# Shaping a nanobody against MinC

The target is an Acetobacter protein containing the C-terminal domain of the septum formation inhibitor MinC. Its site is a patch of strands and adjoining loops, mixing hydrophobic and charged side chains.

Target sequence: MASGAEVSAGGSIHIYGPLRGRAIAGIGGNADARIFTRALEAELVAIDGFYATAEEMDAEHTSKPAQVALSGETLTFLPLA

Starting nanobody (VHH): QVQLQESGGGLVQPGGSLRLSCAASGSVSTFYFTGWYRQPPGKQREWVATINSGGTTRYADSVKGRFAISRDNAKNTVYLQMNDLKPEDTAVYYCNAISSGSNSWGQGTQVTVSS

A model of the two together, with the target as the first chain:
Amino acid sequence: MASGAEVSAGGSIHIYGPLRGRAIAGIGGNADARIFTRALEAELVAIDGFYATAEEMDAEHTSKPAQVALSGETLTFLPLA
Amino acid sequence: QVQLQESGGGLVQPGGSLRLSCAASGSVSTFYFTGWYRQPPGKQREWVATINSGGTTRYADSVKGRFAISRDNAKNTVYLQMNDLKPEDTAVYYCNAISSGSNSWGQGTQVTVSS
């Protein structure tokens, strides 16, 4: 997915490849939505109103396969197995 | 680019009420999420409430039952009704909107709860 591009969904988002733009999941109020990518290079990720920008993402997860989930009020970044 | 402007802050006694407004330059009905955050004196900004595009609302535990977020699509405005205000609610309140291509913040409005 190219830089500056955007995908949005009421549920989870699965990106087969790099996520370089914006991914906005759980638009209908689904806190259980997740975002999956093969390379986390996003400008912004959001789930159910909580978001993280590129500056807030841990370098440990940058350009790596990842899943993004909402835990309480905080986005968590987990490696893909 | 979406512009947001908050209003309605002020000085209020404990137990009192205020209604904050967040006027938007874009159509608020198209926003994915609109929310209110606050920054108490000397503390980090914290989440208060969110309304999604479908009208579903969520609240921080500290404000549940006292605050209500709402949206008026005709006026392009999102509101935060604050009831039973406490000194702990003293903060600068910010409006935030996530929409297509945009993550926007207002300038903030001061709310002070003091006897």
């Amino acid at each position: 997915m190219a830089s500056g591009a955007e995908v949005s969904a009421g549920g989870s988002i699965h990106i087969y490849g790099p996520l370089r733009g914006r991914a906005i999941a759980g638009i209908g109020g689904n806190a259980d939505a997740r975002i999956f990518t093969r390379a986390l290079e996003a400008e912004l990720v959001a789930i159910d109103g909580f978001y993280a920008t590129a500056e807030e993402m841990d370098a440990e997860h940058t350009s790596k396969p990842a899943q993004v989930a909402l835990s309480g009020e905080t986005l968590t970044f987990l490696p893909l197995a | 680019q979406v512009q947001l402007q908050e209003s309605g802050g002020g000085l209020v006694q404990p137990g009192g009420s205020l209604r904050l407004s967040c006027a938007a330059s874009g159509s608020v009905s198209t926003f994915y999420f609109t929310g209110w955050y606050r920054q108490p004196p000397g503390k980090q900004r914290e989440w208060v409430a969110t309304i999604n595009s479908g009208g579903t609302t969520r609240y921080a535990d500290s404000v549940k039952g006292r605050f209500a977020i709402s949206r008026d699509n005709a006026k392009n405005t999102v509101y935060l009704q604050m009831n039973d205000l406490k000194p702990e609610d003293t903060a600068v309140y910010y409006c935030n909107a996530i929409s297509s291509g945009s993550n926007s913040w207002g300038q903030g409005t001061q709310v002070t709860v003091s006897s």

Numbering runs sequentially along each chain and follows no antibody scheme. All structures and outcomes here are computed predictions, untested by experiment. Each step is compared with the baseline, the best design so far.

## CDR3 and the target's strands

Step 1. Binder I98 rests against target Y51, and the backbone of binder S99 hydrogen-bonds to target R22. Say we introduce I98->L and S99->A: gain, loss, or no real change in predicted binding?

Prediction: Gain, and both replacements enter the baseline. L98 packs against target I24 and L44, A99 keeps the backbone bond, and binder N96 gains packing and a hydrogen bond with target Y51. Leucine branches farther from the backbone than isoleucine and may fit this hydrophobic patch better, though neither replacement is tested alone.

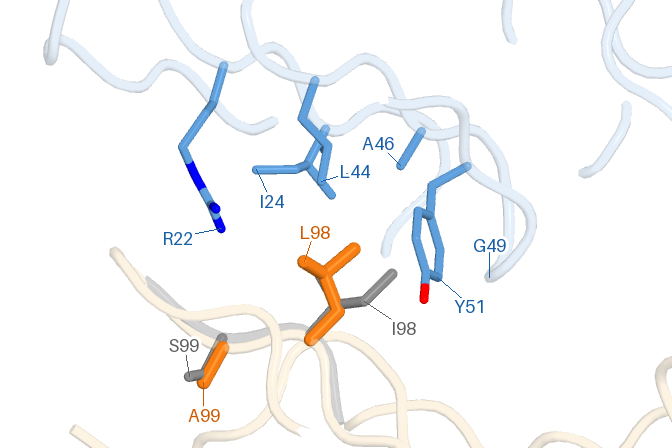
I98->L and S99->A near target R22, I24, L44 and Y51, with old side chains gray, new ones orange and target residues blue. These views use one predicted model apiece and draw its polar contacts as dashes; only those that persist from model to model count as bonds in the text.

Step 2. Binder L98 contacts target I24 and L44, while binder G101 bonds through its backbone to target E6. Do L98->G and G101->N bring stronger modelled binding?

Prediction: No, binding weakens sharply, and no reliable pose emerges. Glycine at 98 probably leaves a hydrophobic gap, and asparagine at 101 may restrict a backbone shape that glycine allows.

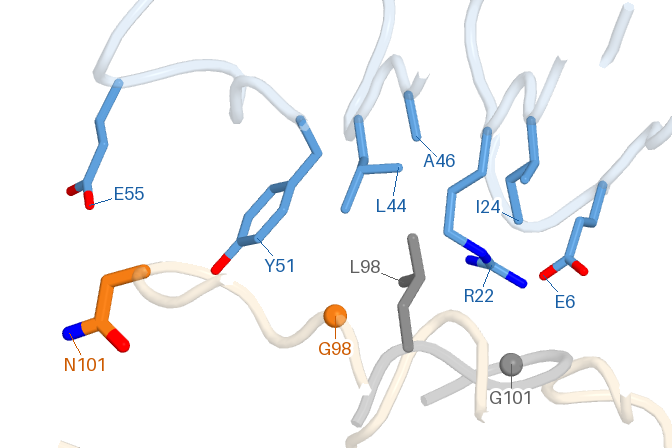
L98->G and G101->N near target E6, R22, I24 and L44.

Step 3. Binder T30, in CDR1, has no lasting target contact, and binder S100 hydrogen-bonds to target E6. Are T30->D and S100->R expected to make the nanobody bind better?

Prediction: No, binding stays about the same, and the baseline stands. D30 makes no steady contact either, and R100 only grazes E6. Bringing opposite charges close does not guarantee a salt bridge.

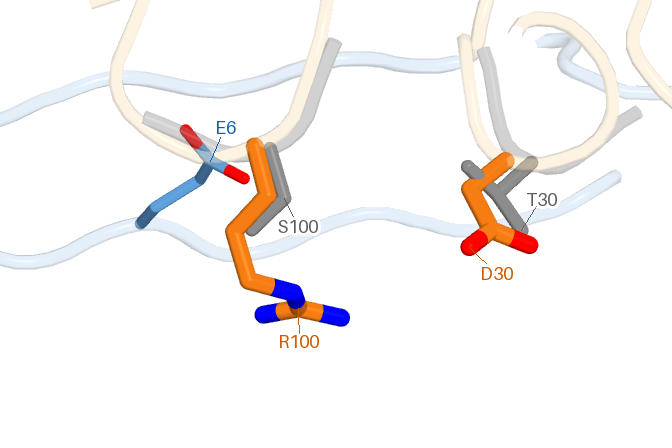
S100->R and T30->D, shown with target E6.

## Contacts across the three CDRs

Step 4. Binder Y32 hydrogen-bonds to target E6 and lies against E6, S8, I24 and I27. Binder N103 contacts target L44 and Y51, hydrogen-bonding to the latter. With Y32->F and N103->V, is the computed result a gain, a loss, or no real change?

Prediction: Loss, with no dependable pose. Both replacements remove polar groups that bond to the target, so either could be responsible.

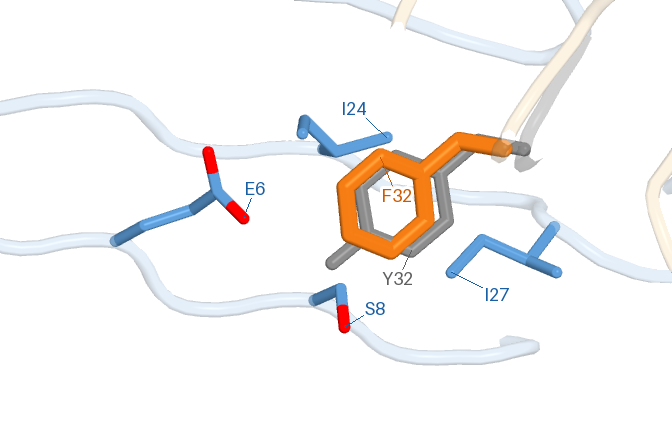
Y32->F beside target E6, S8, I24 and I27.

Step 5. Binder S53 brushes target I27, and binder N96 both packs against and hydrogen-bonds to target Y51. Do S53->N and N96->K strengthen predicted binding?

Prediction: No, binding weakens, and the nanobody's placement is uncertain. A long, charged lysine may fit poorly where the compact amide meets Y51, although N53 could also contribute.

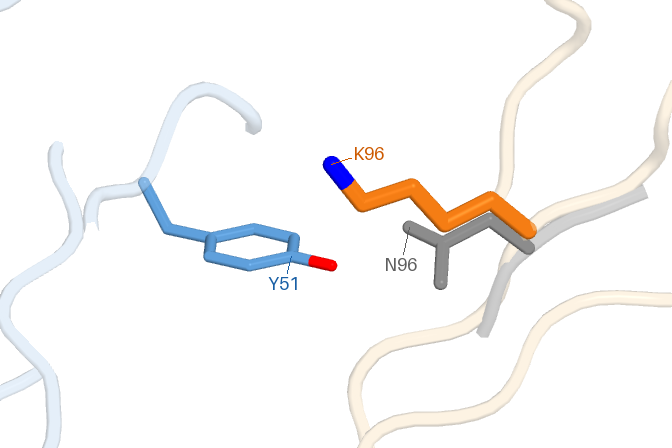
N96->K beside target Y51.

Step 6. Binder Y32 spans target E6, S8, I24 and I27, and binder L98 covers target I24 and L44. Are Y32->R and L98->I expected to improve binding?

Prediction: No, it binds far worse, without a trustworthy pose. Isoleucine at 98 supports an interface in the starting design, so suspicion falls mainly on R32, which lacks tyrosine's ring. Giving up leucine may add to the cost.

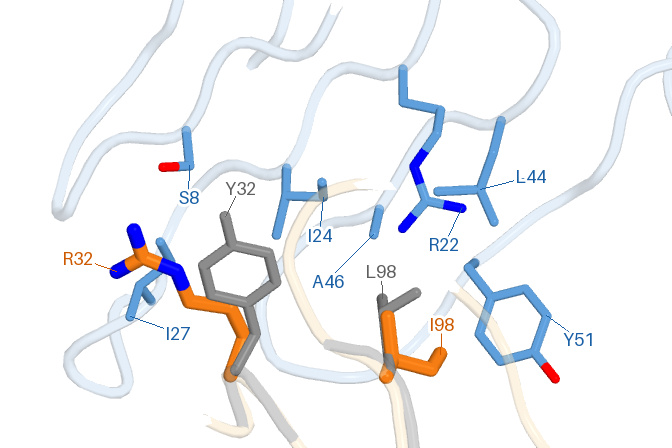
Y32->R and L98->I overlaid on the earlier pose, near target S8, I24, I27 and L44.

Step 7. Binder S53 lightly touches target I27, while binder L98 sits on target I24 and L44. Say we make S53->A and L98->G: gain, loss, or no real change in modelled binding?

Prediction: A large loss, and the contacts cannot be assigned reliably. G98 now accompanies a steep drop with two different partners, pointing to the missing leucine side chain.

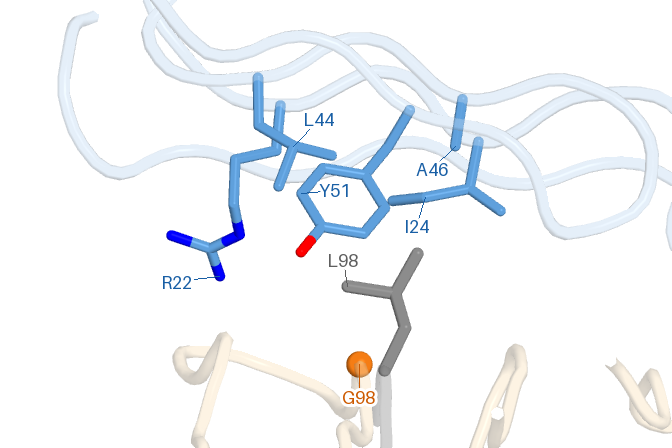
L98->G near target I24, L44, A46 and Y51.

## CDR2 and the target's loops

Step 8. Binder N52 hydrogen-bonds to the backbone of target I27, and binder S100 to target E6. Do N52->L and S100->P bring stronger predicted binding than the baseline's?

Prediction: Yes, stronger binding results, and both replacements carry forward. L52 settles against target G28, D48 and G49, while P100 only skims E6. Binder F33 trades target I27 for A46 and Y51. Binder R58 loses its packing against D48, and binder N103 its hydrogen bond to Y51. Glycines leave backbone exposed for a side chain to cover, so the new packing plausibly outweighs the lost bonds. Proline may also help by stiffening CDR3.

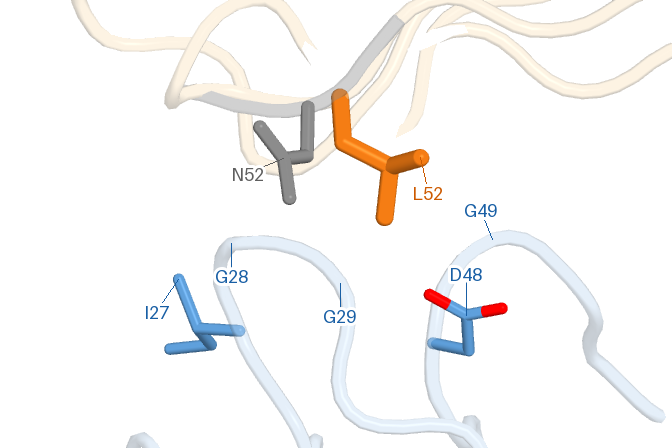
N52->L near target I27, G28, D48 and G49.

Step 9. Binder G54 makes no consistent target contact, and binder L98 meets target I24 and L44. Are G54->L and L98->N expected to make it bind better?

Prediction: No, it binds much worse, with no clear pose. Asparagine is close to leucine in size, but its polar amide likely suits the hydrophobic patch poorly. The effect of L54 cannot be separated out.

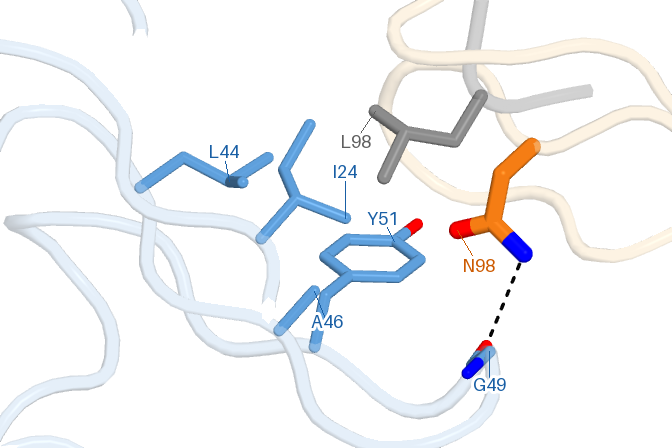
L98->N near target I24, L44, A46 and Y51.

Step 10. Binder L52 lies against target G28, D48 and G49, whereas binder G54 has no steady partner. Say we introduce L52->I and G54->E: gain, loss, or no real change in computed binding?

Prediction: Loss. I52 keeps only G28, which E54 also contacts, and binder W105 loses its hydrogen bond to target Y51. Isoleucine's earlier branch may limit its reach, and glutamate may be unwelcome near acidic D48.

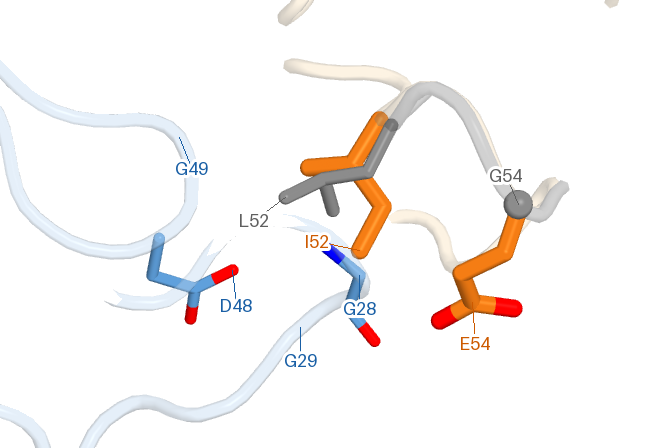
L52->I and G54->E near target G28, G29, D48 and G49.

Step 11. Binder L52 covers target G28, D48 and G49, and binder P100 just reaches target E6. Do L52->N and P100->R strengthen modelled binding?

Prediction: No, binding weakens. N52 makes only glancing contact with G28, G29 and D48, as R100 does with E6, and binder F33 loses target A46 and Y51. Since R100 appears harmless in step 3, lost leucine packing is the likelier cause, though losing proline may matter too.

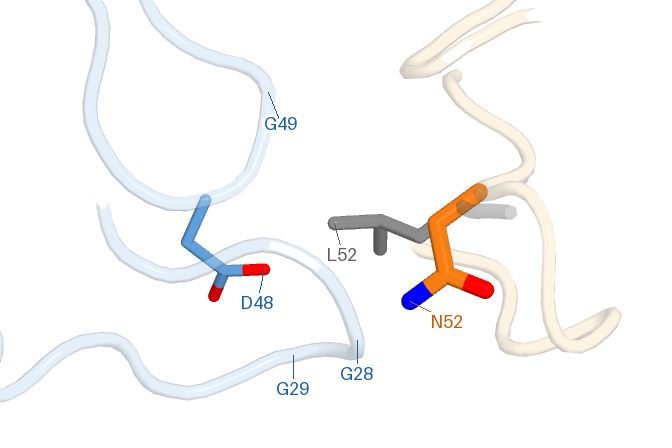
L52->N near target G28, G29, D48 and G49.

Step 12. Binder L52 rests on target G28, D48 and G49, and binder L98 on target I24 and L44. Are L52->N and L98->Q expected to improve binding?

Prediction: No, it binds far worse and cannot be placed with confidence. The drop exceeds that of step 11, which shares N52, again suggesting that position 98 needs a nonpolar side chain.

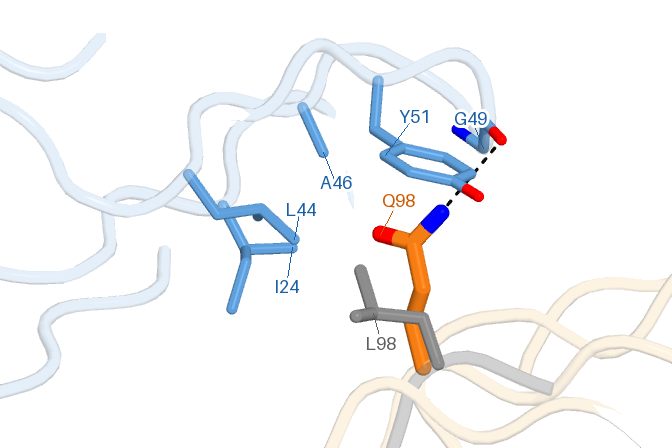
L98->Q near target I24, L44, A46 and Y51.

Step 13. Binder S53 grazes target I27 and G28, and binder T56 grazes G28. Say we make S53->R and T56->V: gain, loss, or no real change in predicted binding?

Prediction: Gain, and both replacements join the baseline. R53 and V56 make the same faint contacts as their predecessors, so the contacts do not explain the improvement.

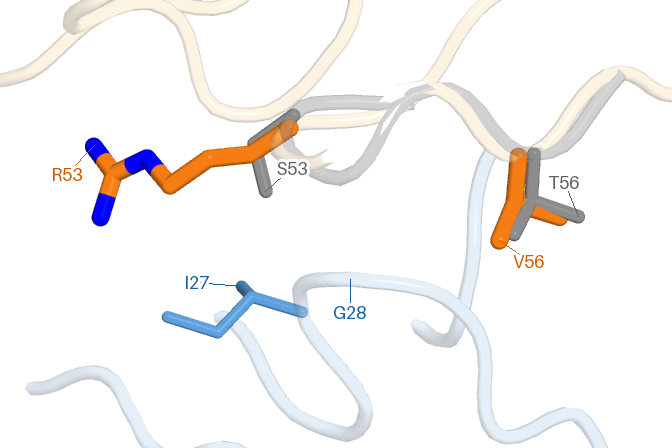
S53->R and T56->V beside target I27 and G28.

## Around target D48 and E6

Step 14. Binder R53 brushes target I27 and G28, while binder R58 forms a salt bridge with target D48. Do R53->S and R58->N bring stronger computed binding?

Prediction: No, binding weakens greatly, leaving no reliable pose. Earlier baselines hold their interface with S53, so the likelier main cause is that short, neutral N58 cannot form the salt bridge.

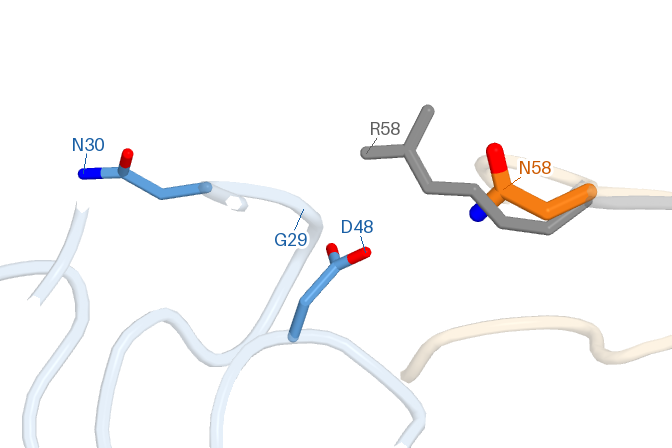
R58->N overlaid on the earlier pose, near target G29, N30 and D48.

Step 15. Binder Y32 bonds to target E6 and also covers S8, I24 and I27, while binder N103 contacts target L44 and Y51. Are Y32->L and N103->Y expected to make it bind better?

Prediction: No, it binds much worse, and its position is unresolved. Leucine offers neither tyrosine's flat ring nor its hydroxyl, and bulky Y103 may crowd its neighbors. Either could drive the loss.

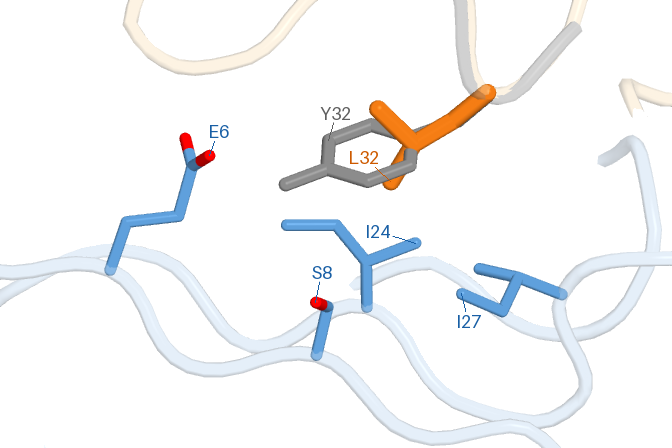
Y32->L overlaid on the earlier pose, near target E6, S8, I24 and I27.

Step 16. Binder Y32 hydrogen-bonds to target E6, and binder L52 contacts target G28, D48 and G49. Say we introduce Y32->E and L52->R: gain, loss, or no real change in modelled binding?

Prediction: A large loss, with no convincing pose. E32 may repel target E6, and any attraction between R52 and target D48 apparently fails to offset exchanging two packing residues for charged ones.

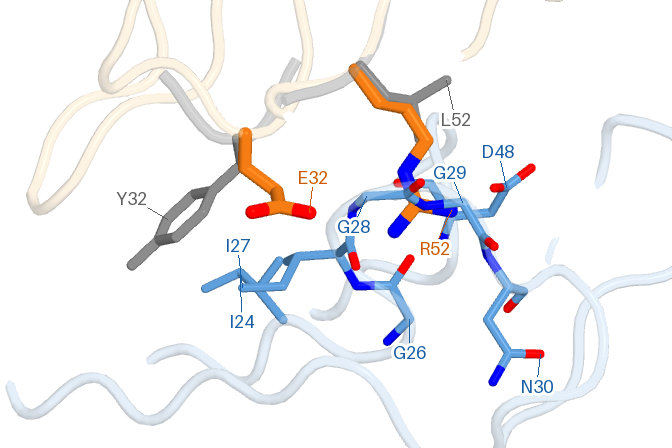
L52->R and Y32->E overlaid on the earlier pose, near target I24, I27, G28 and D48.

## The whole interface

The best design is the baseline from step 13, carrying N52->L, S53->R, T56->V, I98->L, S99->A and S100->P. It is predicted to bind far better than the starting nanobody, with moderate confidence in the modelled interface.

Final sequence: QVQLQESGGGLVQPGGSLRLSCAASGSVSTFYFTGWYRQPPGKQREWVATILRGGVTRYADSVKGRFAISRDNAKNTVYLQMNDLKPEDTAVYYCNALAPGSNSWGQGTQVTVSS

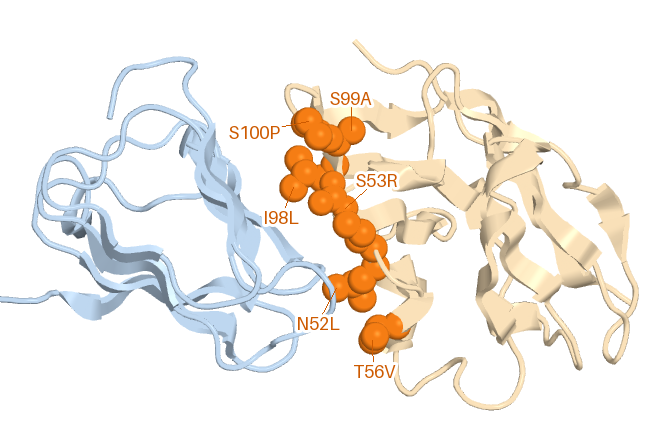
The final complex, with the target pale blue, the binder pale orange and side chains that differ from the start as orange spheres.

Because every step pairs two replacements, preferences at single positions remain inferences. The predictions favor leucine at binder position 98, against target I24 and L44, and at binder position 52, across target G28, D48 and G49. They also favor keeping binder Y32, which combines ring packing with a hydrogen bond to target E6, and binder R58, whose positive charge pairs with target D48.

Around target Y51, the favored design keeps the binder's compact amides N96 and N103 and its aromatic F33 and W105, while binder W47 covers target F50 and E73. These three aromatics are never varied. Binder R53, V56, A99 and P100 accompany predicted gains without forming new contacts of their own.

The predictions argue against glycine or polar amides at binder position 98, asparagine, isoleucine or arginine at 52, and loss of the charge at 58. They also disfavor designs with lysine at 96, valine or tyrosine at 103, or any of the tested substitutes for Y32.